The target is a DUF218 domain-containing protein from Bacillales.

Target sequence: MPHPFDSITQFIFAESDTLPADVILVPGGSHPQLMEKAASLYHEKMARYILPSGGTNPRVEKTEWAFLQQIGIANGIPDFAILKEEHAQNTYENARYSLKVLQQKEILFRKVILVCKAWHARRALLTYQAIFP

Starting minibinder sequence: SNDYDWDRIRLEIDPENMIIIARWGGFELTFHMFDGPMTFEELLELIEELEERSGRPVEVEMRMDGTILVVIIDFL

In silico complex, binder last:
């Protein structure tokens, strides 16, 4: 029997689902900087998943999600780490539909990072606080 | 997290890194803003609105250059 510490070490790191955050959210937007910042945080190991959220918008060809997703891919985020929410039309729906996605995929959301512009952070905080129990 | 039984929202603000961390009920939301921090007036308006909409008192801690400035705002 080799080292029991190898088993303990592997068990401890398998339990390292304790990354600083459970998920990175991008609550809409058509600015590449949103996903560039989210990708930077992902590469710093701040979270295992990124969930961009947003539906159709005249400023994008398809959805805000699709726009943000392609920026994430271009910045080296693997496809499996980018979750999908592509129906939301406002901040309230960004919050509600994103929470639904996390629940359906059984992803924890006790510690959440949001990447947004300053004016949007105010609206998002007021909205997300009201939706998260 | 041991204080999640309190009916209080705690805001930690780091304007140098454009970060706002809001904690309540065991939840933690961390906002990374890429285009600049809120002004002090915008922050006061947020705190007042947050107290009104949530029904919870808000306690604020402000960080500057690694220094913690505790700002406790009591509206009554």
């Amino acid at each position: 029997m080799p080292h029991p510490f190898d088993s303990i070490t592997q068990f401890i790191f398998a339990e390292s689902d304790t990354l600083p955050a459970d998920v990175i959210l991008v609550p809409g937007g058509s600015h590449p900087q949103l996903m560039e910042k989210a990708a930077s945080l992902y590469h710093e190991k701040m979270a295992r998943y990124i969930l961009p959220s947003g539906g159709t918008n005249p400023r994008v060809e398809k959805t805000e999600w699709a726009f943000l997703q392609q920026i994430g891919i271009a910045n080296g985020i693997p496809d499996f780490a980018i979750l999908k929410e592509e129906h939301a039309q406002n901040t309230y729906e960004n919050a509600r539909y994103s929470l639904k996605v996390l629940q359906q995929k059984e992803i924890l959301f006790r510690k959440v990072i949001l990447v947004c512009k300053a004016w949007h952070a105010r609206r998002a905080l007021l909205t997300y606080q009201a939706i998260f129990p | 997290s041991n204080d999640y039984d309190w009916d209080r929202i705690r805001l930690e603000i780091d304007p140098e890194n454009m970060i706002i961390i809001a904690r309540w009920g065991g939840f933690e939301l961390t906002f990374h803003m890429f285009d600049g921090p809120m002004t002090f007036e915008e922050l006061l308006e947020l705190i007042e609105e947050l107290e009104e909409r949530s029904g919870r008192p808000v306690e604020v801690e402000m960080r500057m250059d690694g220094t913690i400035l505790v700002v406790i705002i009591d509206f009554l």

Every structure and binding outcome below is computed rather than measured.

Problem: The starting design is the first parent sequence. Its E28 pairs with the backbone of target R110 and V112, M33 touches target K117, A118 and A121, and D35 hydrogen-bonds to target A118. True or false: E28Y, M33F and D35Y together change binding very little.

Solution: False; predicted binding deteriorates sharply. No reliable pose emerges, though the aromatic rings may crowd the interface.

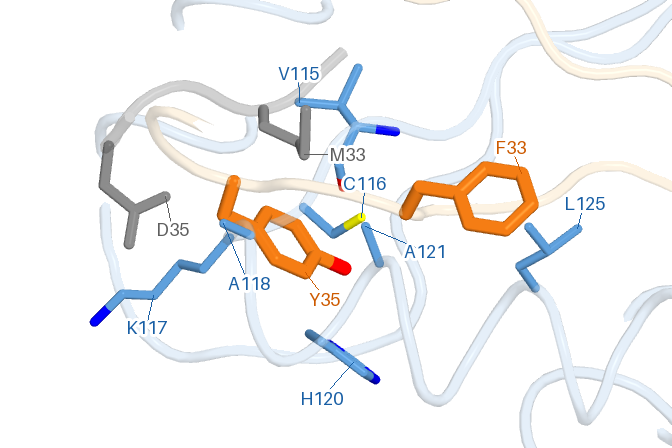
M33F and D35Y overlaid on the parent's pose, with old side chains gray, new ones orange, and target residues, including K117, A118 and A121, blue. Only one of the repeated predictions is pictured each time, with dashes for its possible hydrogen bonds; the text counts only contacts that most of the models share.

Problem: The binder's G26 backbone hydrogen-bonds to target R110, F31 nestles among target L114, A121, A124 and L125, and E49 forms a salt bridge with target R122. Following G26Y, F31W and E49W, how does the mutant compare with the parent sequence?

Solution: It is predicted to bind far worse, and its placement is uncertain. Oversized side chains or the loss of glycine's flexibility could be responsible.

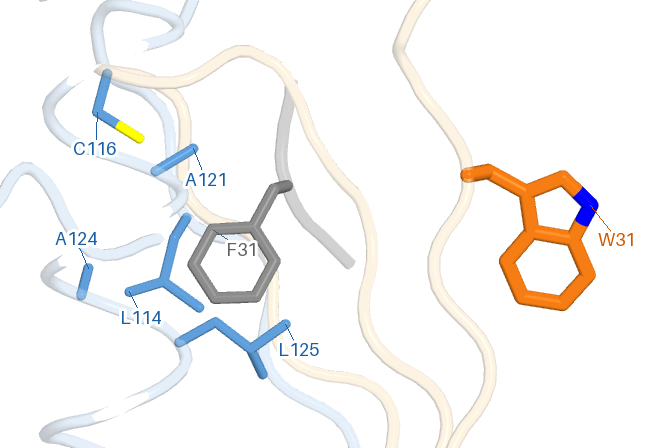
F31W overlaid on the parent's pose near target L114, A121 and L125.

Problem: I'm tempted to drop the F31I, F34I mutant. The binder's F31 meets the hydrophobic patch around target L114, while its loop residue F34 touches target H31, Q33, L34, C116 and K117. Would I miss a better binder?

Solution: Yes, keep it; predicted binding improves, and it becomes the parent sequence. Binder I31 retains target L114 and L125, while I34 reaches target K37 and adds a backbone hydrogen bond to target C116. Binder D35 also gains a salt bridge with target K117. Smaller hydrophobic side chains may let strand and loop settle closer, though neither mutation can be credited alone.

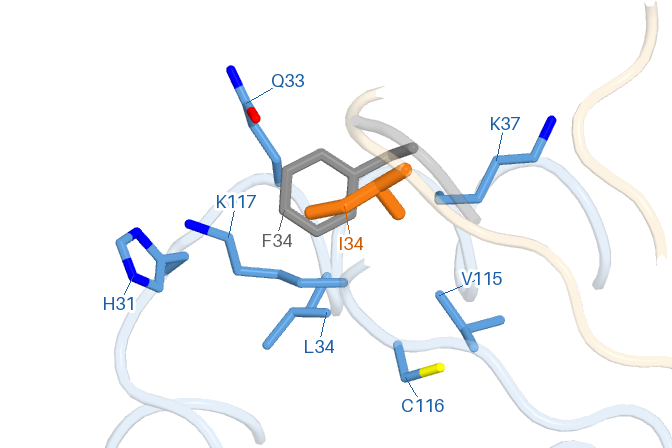
F34I beside target Q33, L34, K37 and C116.

Problem: In the binder, W24 rests against target Q129, I31 against target L114 and L125, and helical E45 pairs with target R122. W24Q, I31D and E45D: keep or toss?

Solution: Toss; modelled binding worsens greatly, leaving no dependable pose. Burying aspartate's charge between leucines is a likely cost.

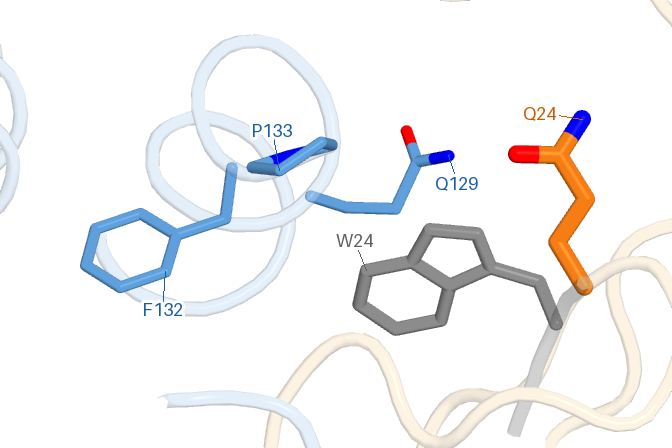
W24Q overlaid on the parent's pose near target Q129, F132 and P133.

Problem: The binder's strand residue L29 contacts target V112, L114 and L125, and its I34 contacts target Q33, L34, K37 and K117. Would swapping the parent sequence for the L29F, I34T mutant improve our hit?

Solution: No, it is a predicted setback. Binder F29 trades target L125 for Y128 and F132. Binder T34 keeps its backbone bond but loses target Q33 and K117, and the neighbouring D35 loses its salt bridge. Threonine may offer too little hydrophobic surface.

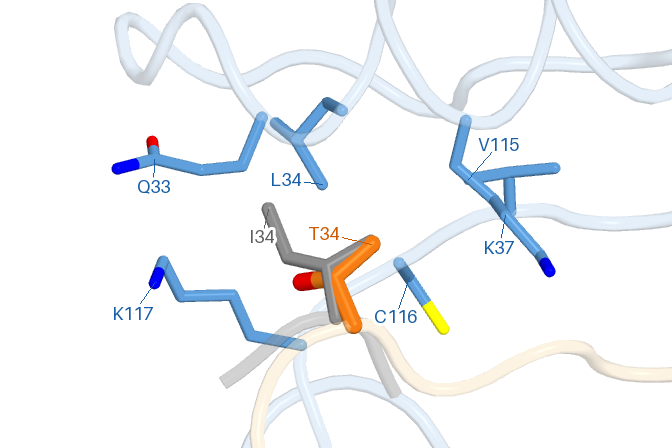
I34T beside target L34, K37 and C116.

Problem: The binder's D3 makes no lasting target contact, while its I31 and M33 cover target L114, L125, A118 and A121. True or false: D3P, I31K and M33E leave binding much the same.

Solution: False; predicted binding falls steeply. The pose is unresolved, but charges probably suit this nonpolar surface poorly, as the mutant containing I31D also suggests.

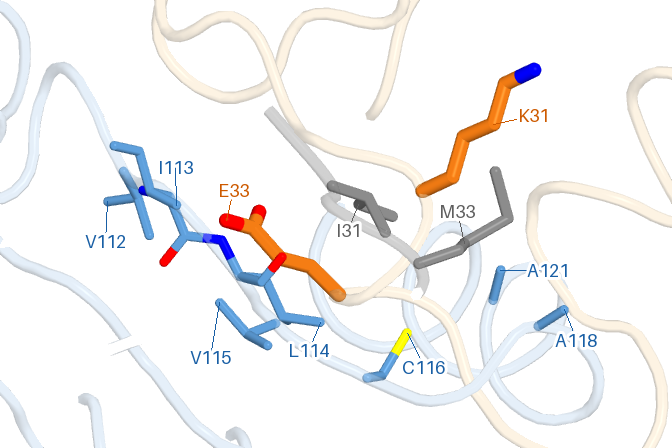
M33E and I31K overlaid on the parent's pose near target L114, A118 and A121.

Problem: The binder's L29 touches target V112, L114 and L125, T30 pairs with the target's strand, and loop residue M38 grazes target A121 and R122. After L29W, T30F and M38R, how does binding compare with the parent sequence?

Solution: It is computed to be worse. Binder W29 reaches target L25, Y128 and F132 but leaves L114 and L125. Binder F30 keeps its backbone bonds and touches target I113, while R38 finds no steady partner. Both aromatics tried at binder position 29 lose target L125, suggesting that leucine fits better.

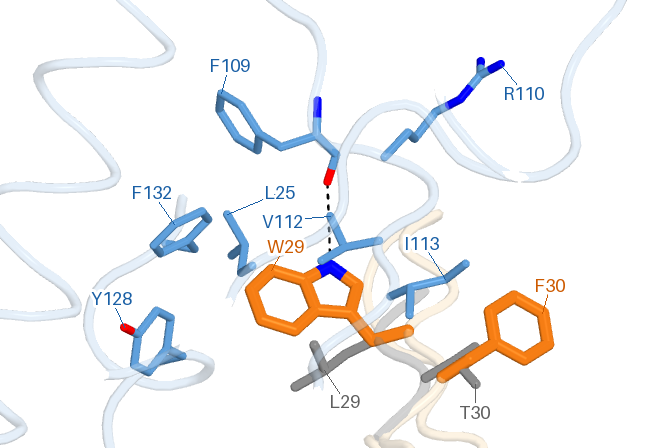
L29W and T30F beside target V112, I113, Y128 and F132.

Problem: Suppose I drop the I34K, P37V mutant. In the binder's loop, I34 lies against target Q33, L34, K37 and K117, and P37 brushes target A118. Would I miss a better binder?

Solution: No, drop it; predicted binding declines severely, with no trustworthy pose. The new lysine may be repelled by target K37 and K117.

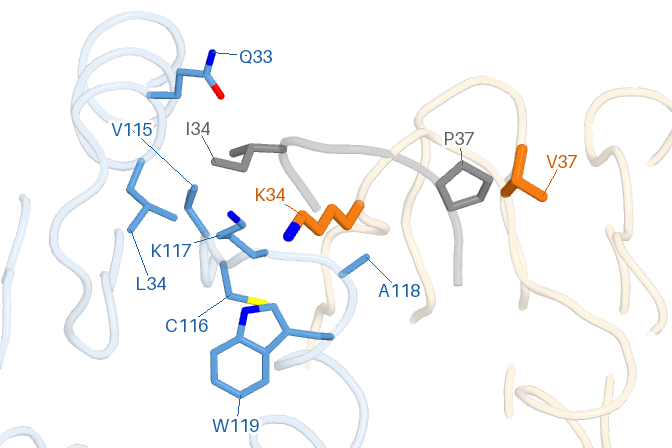
I34K and P37V overlaid on the parent's pose near target L34, K117 and A118.

Problem: The binder's I20 skims target A121 and L125, I34 sits against target L34 and its neighbours, and L50 just reaches target L126. I20S, I34H and L50D: keep or toss?

Solution: Toss; expected binding is far weaker. The contacts cannot be established, but each mutation makes a hydrophobic position more polar, perhaps loosening both interface and fold.

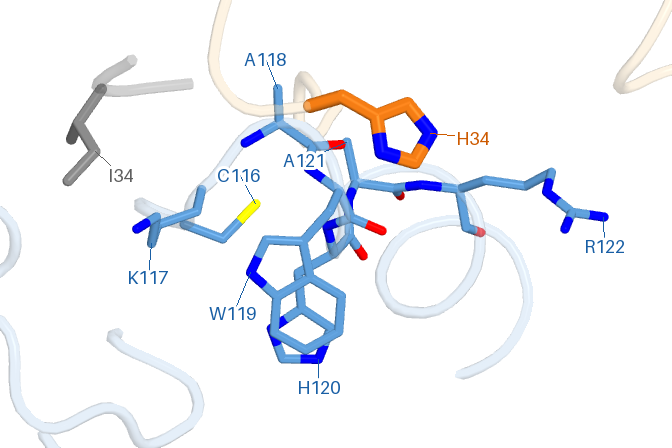
I34H overlaid on the parent's pose near target C116, K117 and A118.

Problem: The binder's D5 has no steady target partner, E28 lies along target K111, and helical E42 grazes target W119 and R122. Would D5A, E28D and E42V improve on the parent sequence?

Solution: No, predicted binding is worse. Binder A5 still lacks a partner, and D28 keeps the same contacts. Binder V42 now leans on target R122, where E45 loses its packing but keeps its salt bridge. These small shifts do not clearly explain the result.

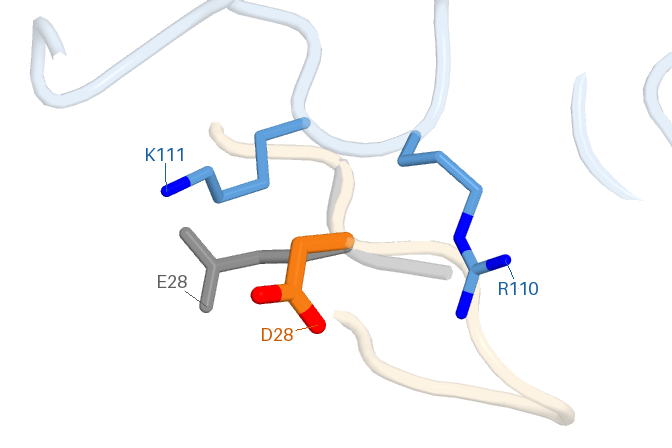
E28D beside target R110 and K111.

Problem: The binder's E28 touches target K111, L29 faces target V112, L114 and L125, and I34 meets the patch around target L34. True or false: E28Q, L29E and I34T have little effect on binding.

Solution: False; modelled binding deteriorates greatly, and no convincing pose remains. I34T also appears in a milder setback, so suspicion falls on the charge at hydrophobic position 29, though E28Q may contribute.

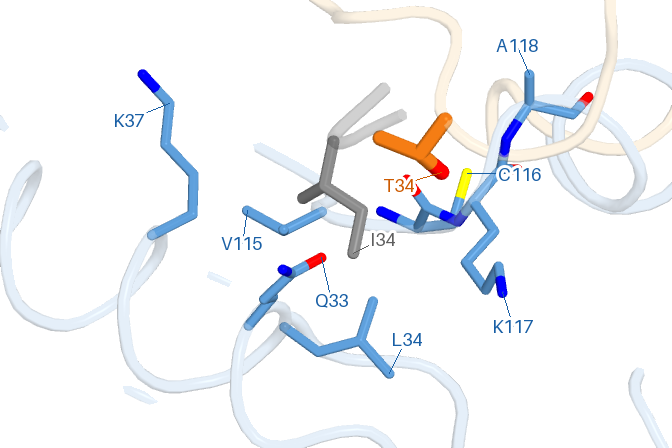
I34T overlaid on the parent's pose near target L34, K37 and K117.

Problem: The binder's S1 makes no steady contact, strand residue A22 lightly touches target L125, and T30 shares backbone bonds with target V112 and L114. Following S1M, A22D and T30W, how does the binder compare?

Solution: It is predicted to bind far worse than the parent sequence, with no settled placement. Aspartate near target L125 may be unfavorable, and tryptophan may crowd the paired strands.

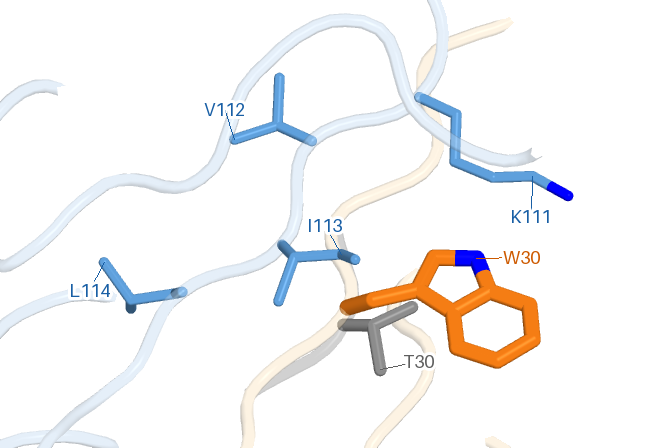
T30W beside target V112, I113 and L114.

Problem: I'm tempted to skip I9Q, E28L and D35Y. The binder's I9 touches target Q129, while its acidic E28 and D35 meet target K111 and K117, respectively. Would I overlook an improvement?

Solution: No, skip it; computed binding drops sharply. The pose is uncertain, but removing acids beside target lysines probably sacrifices electrostatic attraction.

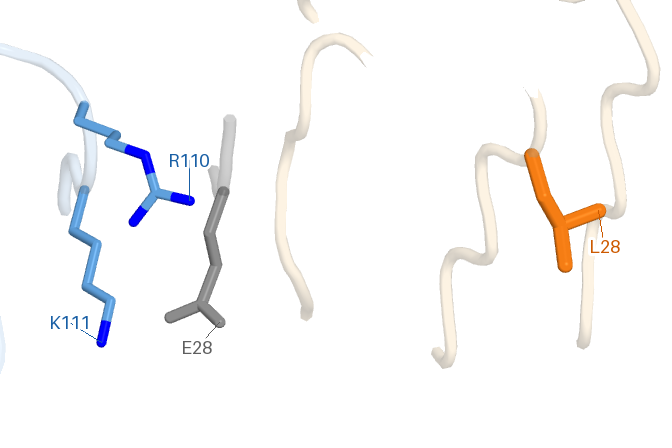
E28L overlaid on the parent's pose near target R110 and K111.

Problem: The binder's T30 pairs with the target's strand, M33 covers target A118 and A121, and D35 bridges to target K117. T30S, M33L and D35E: keep or toss?

Solution: Toss; predicted binding worsens. Binder S30 keeps the backbone bonds and E35 the salt bridge, but L33 trades target A121 for C116. Farther away, binder I9 loses target Q129. Even conservative changes may shift the fit, and serine generally favors strands less than threonine does.

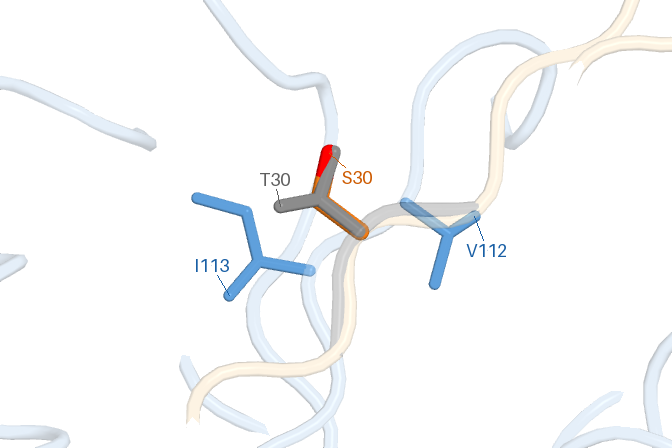
T30S beside target V112 and I113.

Problem: The binder's I9 contacts target Q129, D35 pairs with target K117, and E49 rests on target L126. Would switching to I9W, D35R and E49L improve our hit?

Solution: No, it is a large predicted setback, without a reliable pose. Arginine may turn attraction to target K117 into repulsion.

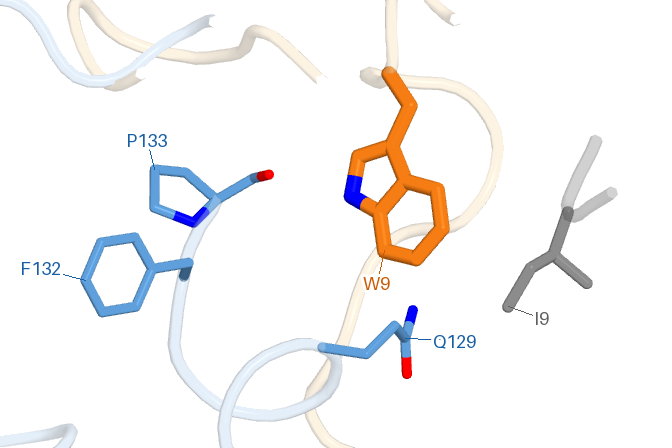
I9W overlaid on the parent's pose near target Q129, F132 and P133.

Problem: The binder's I20 skims target A121 and L125, F27 lies against target F109 and R110, and M38 grazes target A121 and R122. True or false: I20L, F27M and M38I change binding very little.

Solution: False; predicted binding improves greatly, and this mutant becomes the parent sequence. Binder L20 and A22 now press against target L125. Binder M27 keeps target R110 and exchanges F109 for V112 and F132, while I38 only brushes target A118 and A121. Flexible methionine and the differently branched leucine may fit the hydrophobic surface more closely, though no mutation is tested alone.

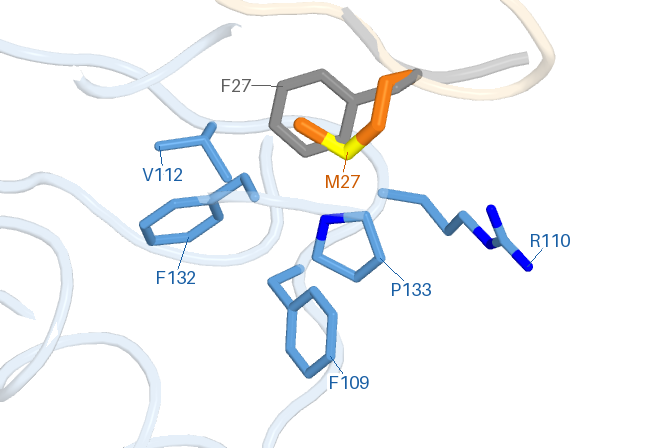
F27M beside target F109, R110, V112 and F132.

The best design overall carries I20L, F27M, F31I, F34I and M38I, and is predicted to bind far better than the start.

Final sequence: SNDYDWDRIRLEIDPENMILIARWGGMELTIHMIDGPITFEELLELIEELEERSGRPVEVEMRMDGTILVVIIDFL

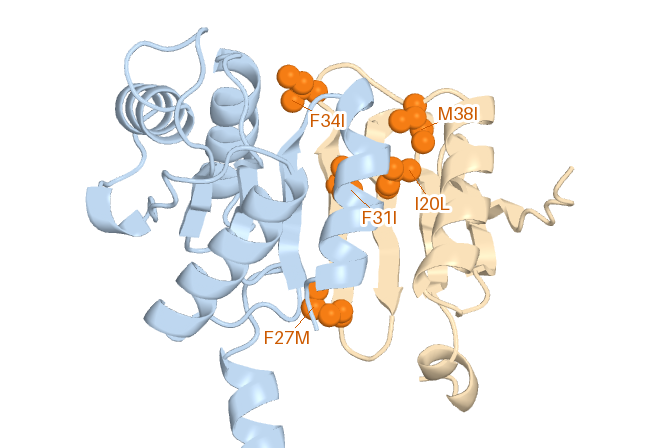
The final complex, with the target pale blue, the binder pale orange, and side chains that differ from the start as orange spheres.

Against this target, the predictions favor a binder strand and loop whose positions 28, 30, 32 and 34 hydrogen-bond to the backbone of target R110, V112, L114 and C116. They favor medium-sized hydrophobic side chains alongside: binder L20, M27, L29 and I31 over target V112, L114, L125 and F132, binder M33 against target A118 and A121, and binder I34 against target L34 and K37. Acids suit the basic rim, with binder E28 beside target K111, D35 paired with target K117, and E45 and E49 paired with target R122.

Because every mutant combines changes, the cautions are inferences. The predictions argue against charges at binder positions 29, 31, 33 and 34, bulky aromatics at 29, 30, 31 and 33, polar replacements for I34, and removing the acids at 28 and 35.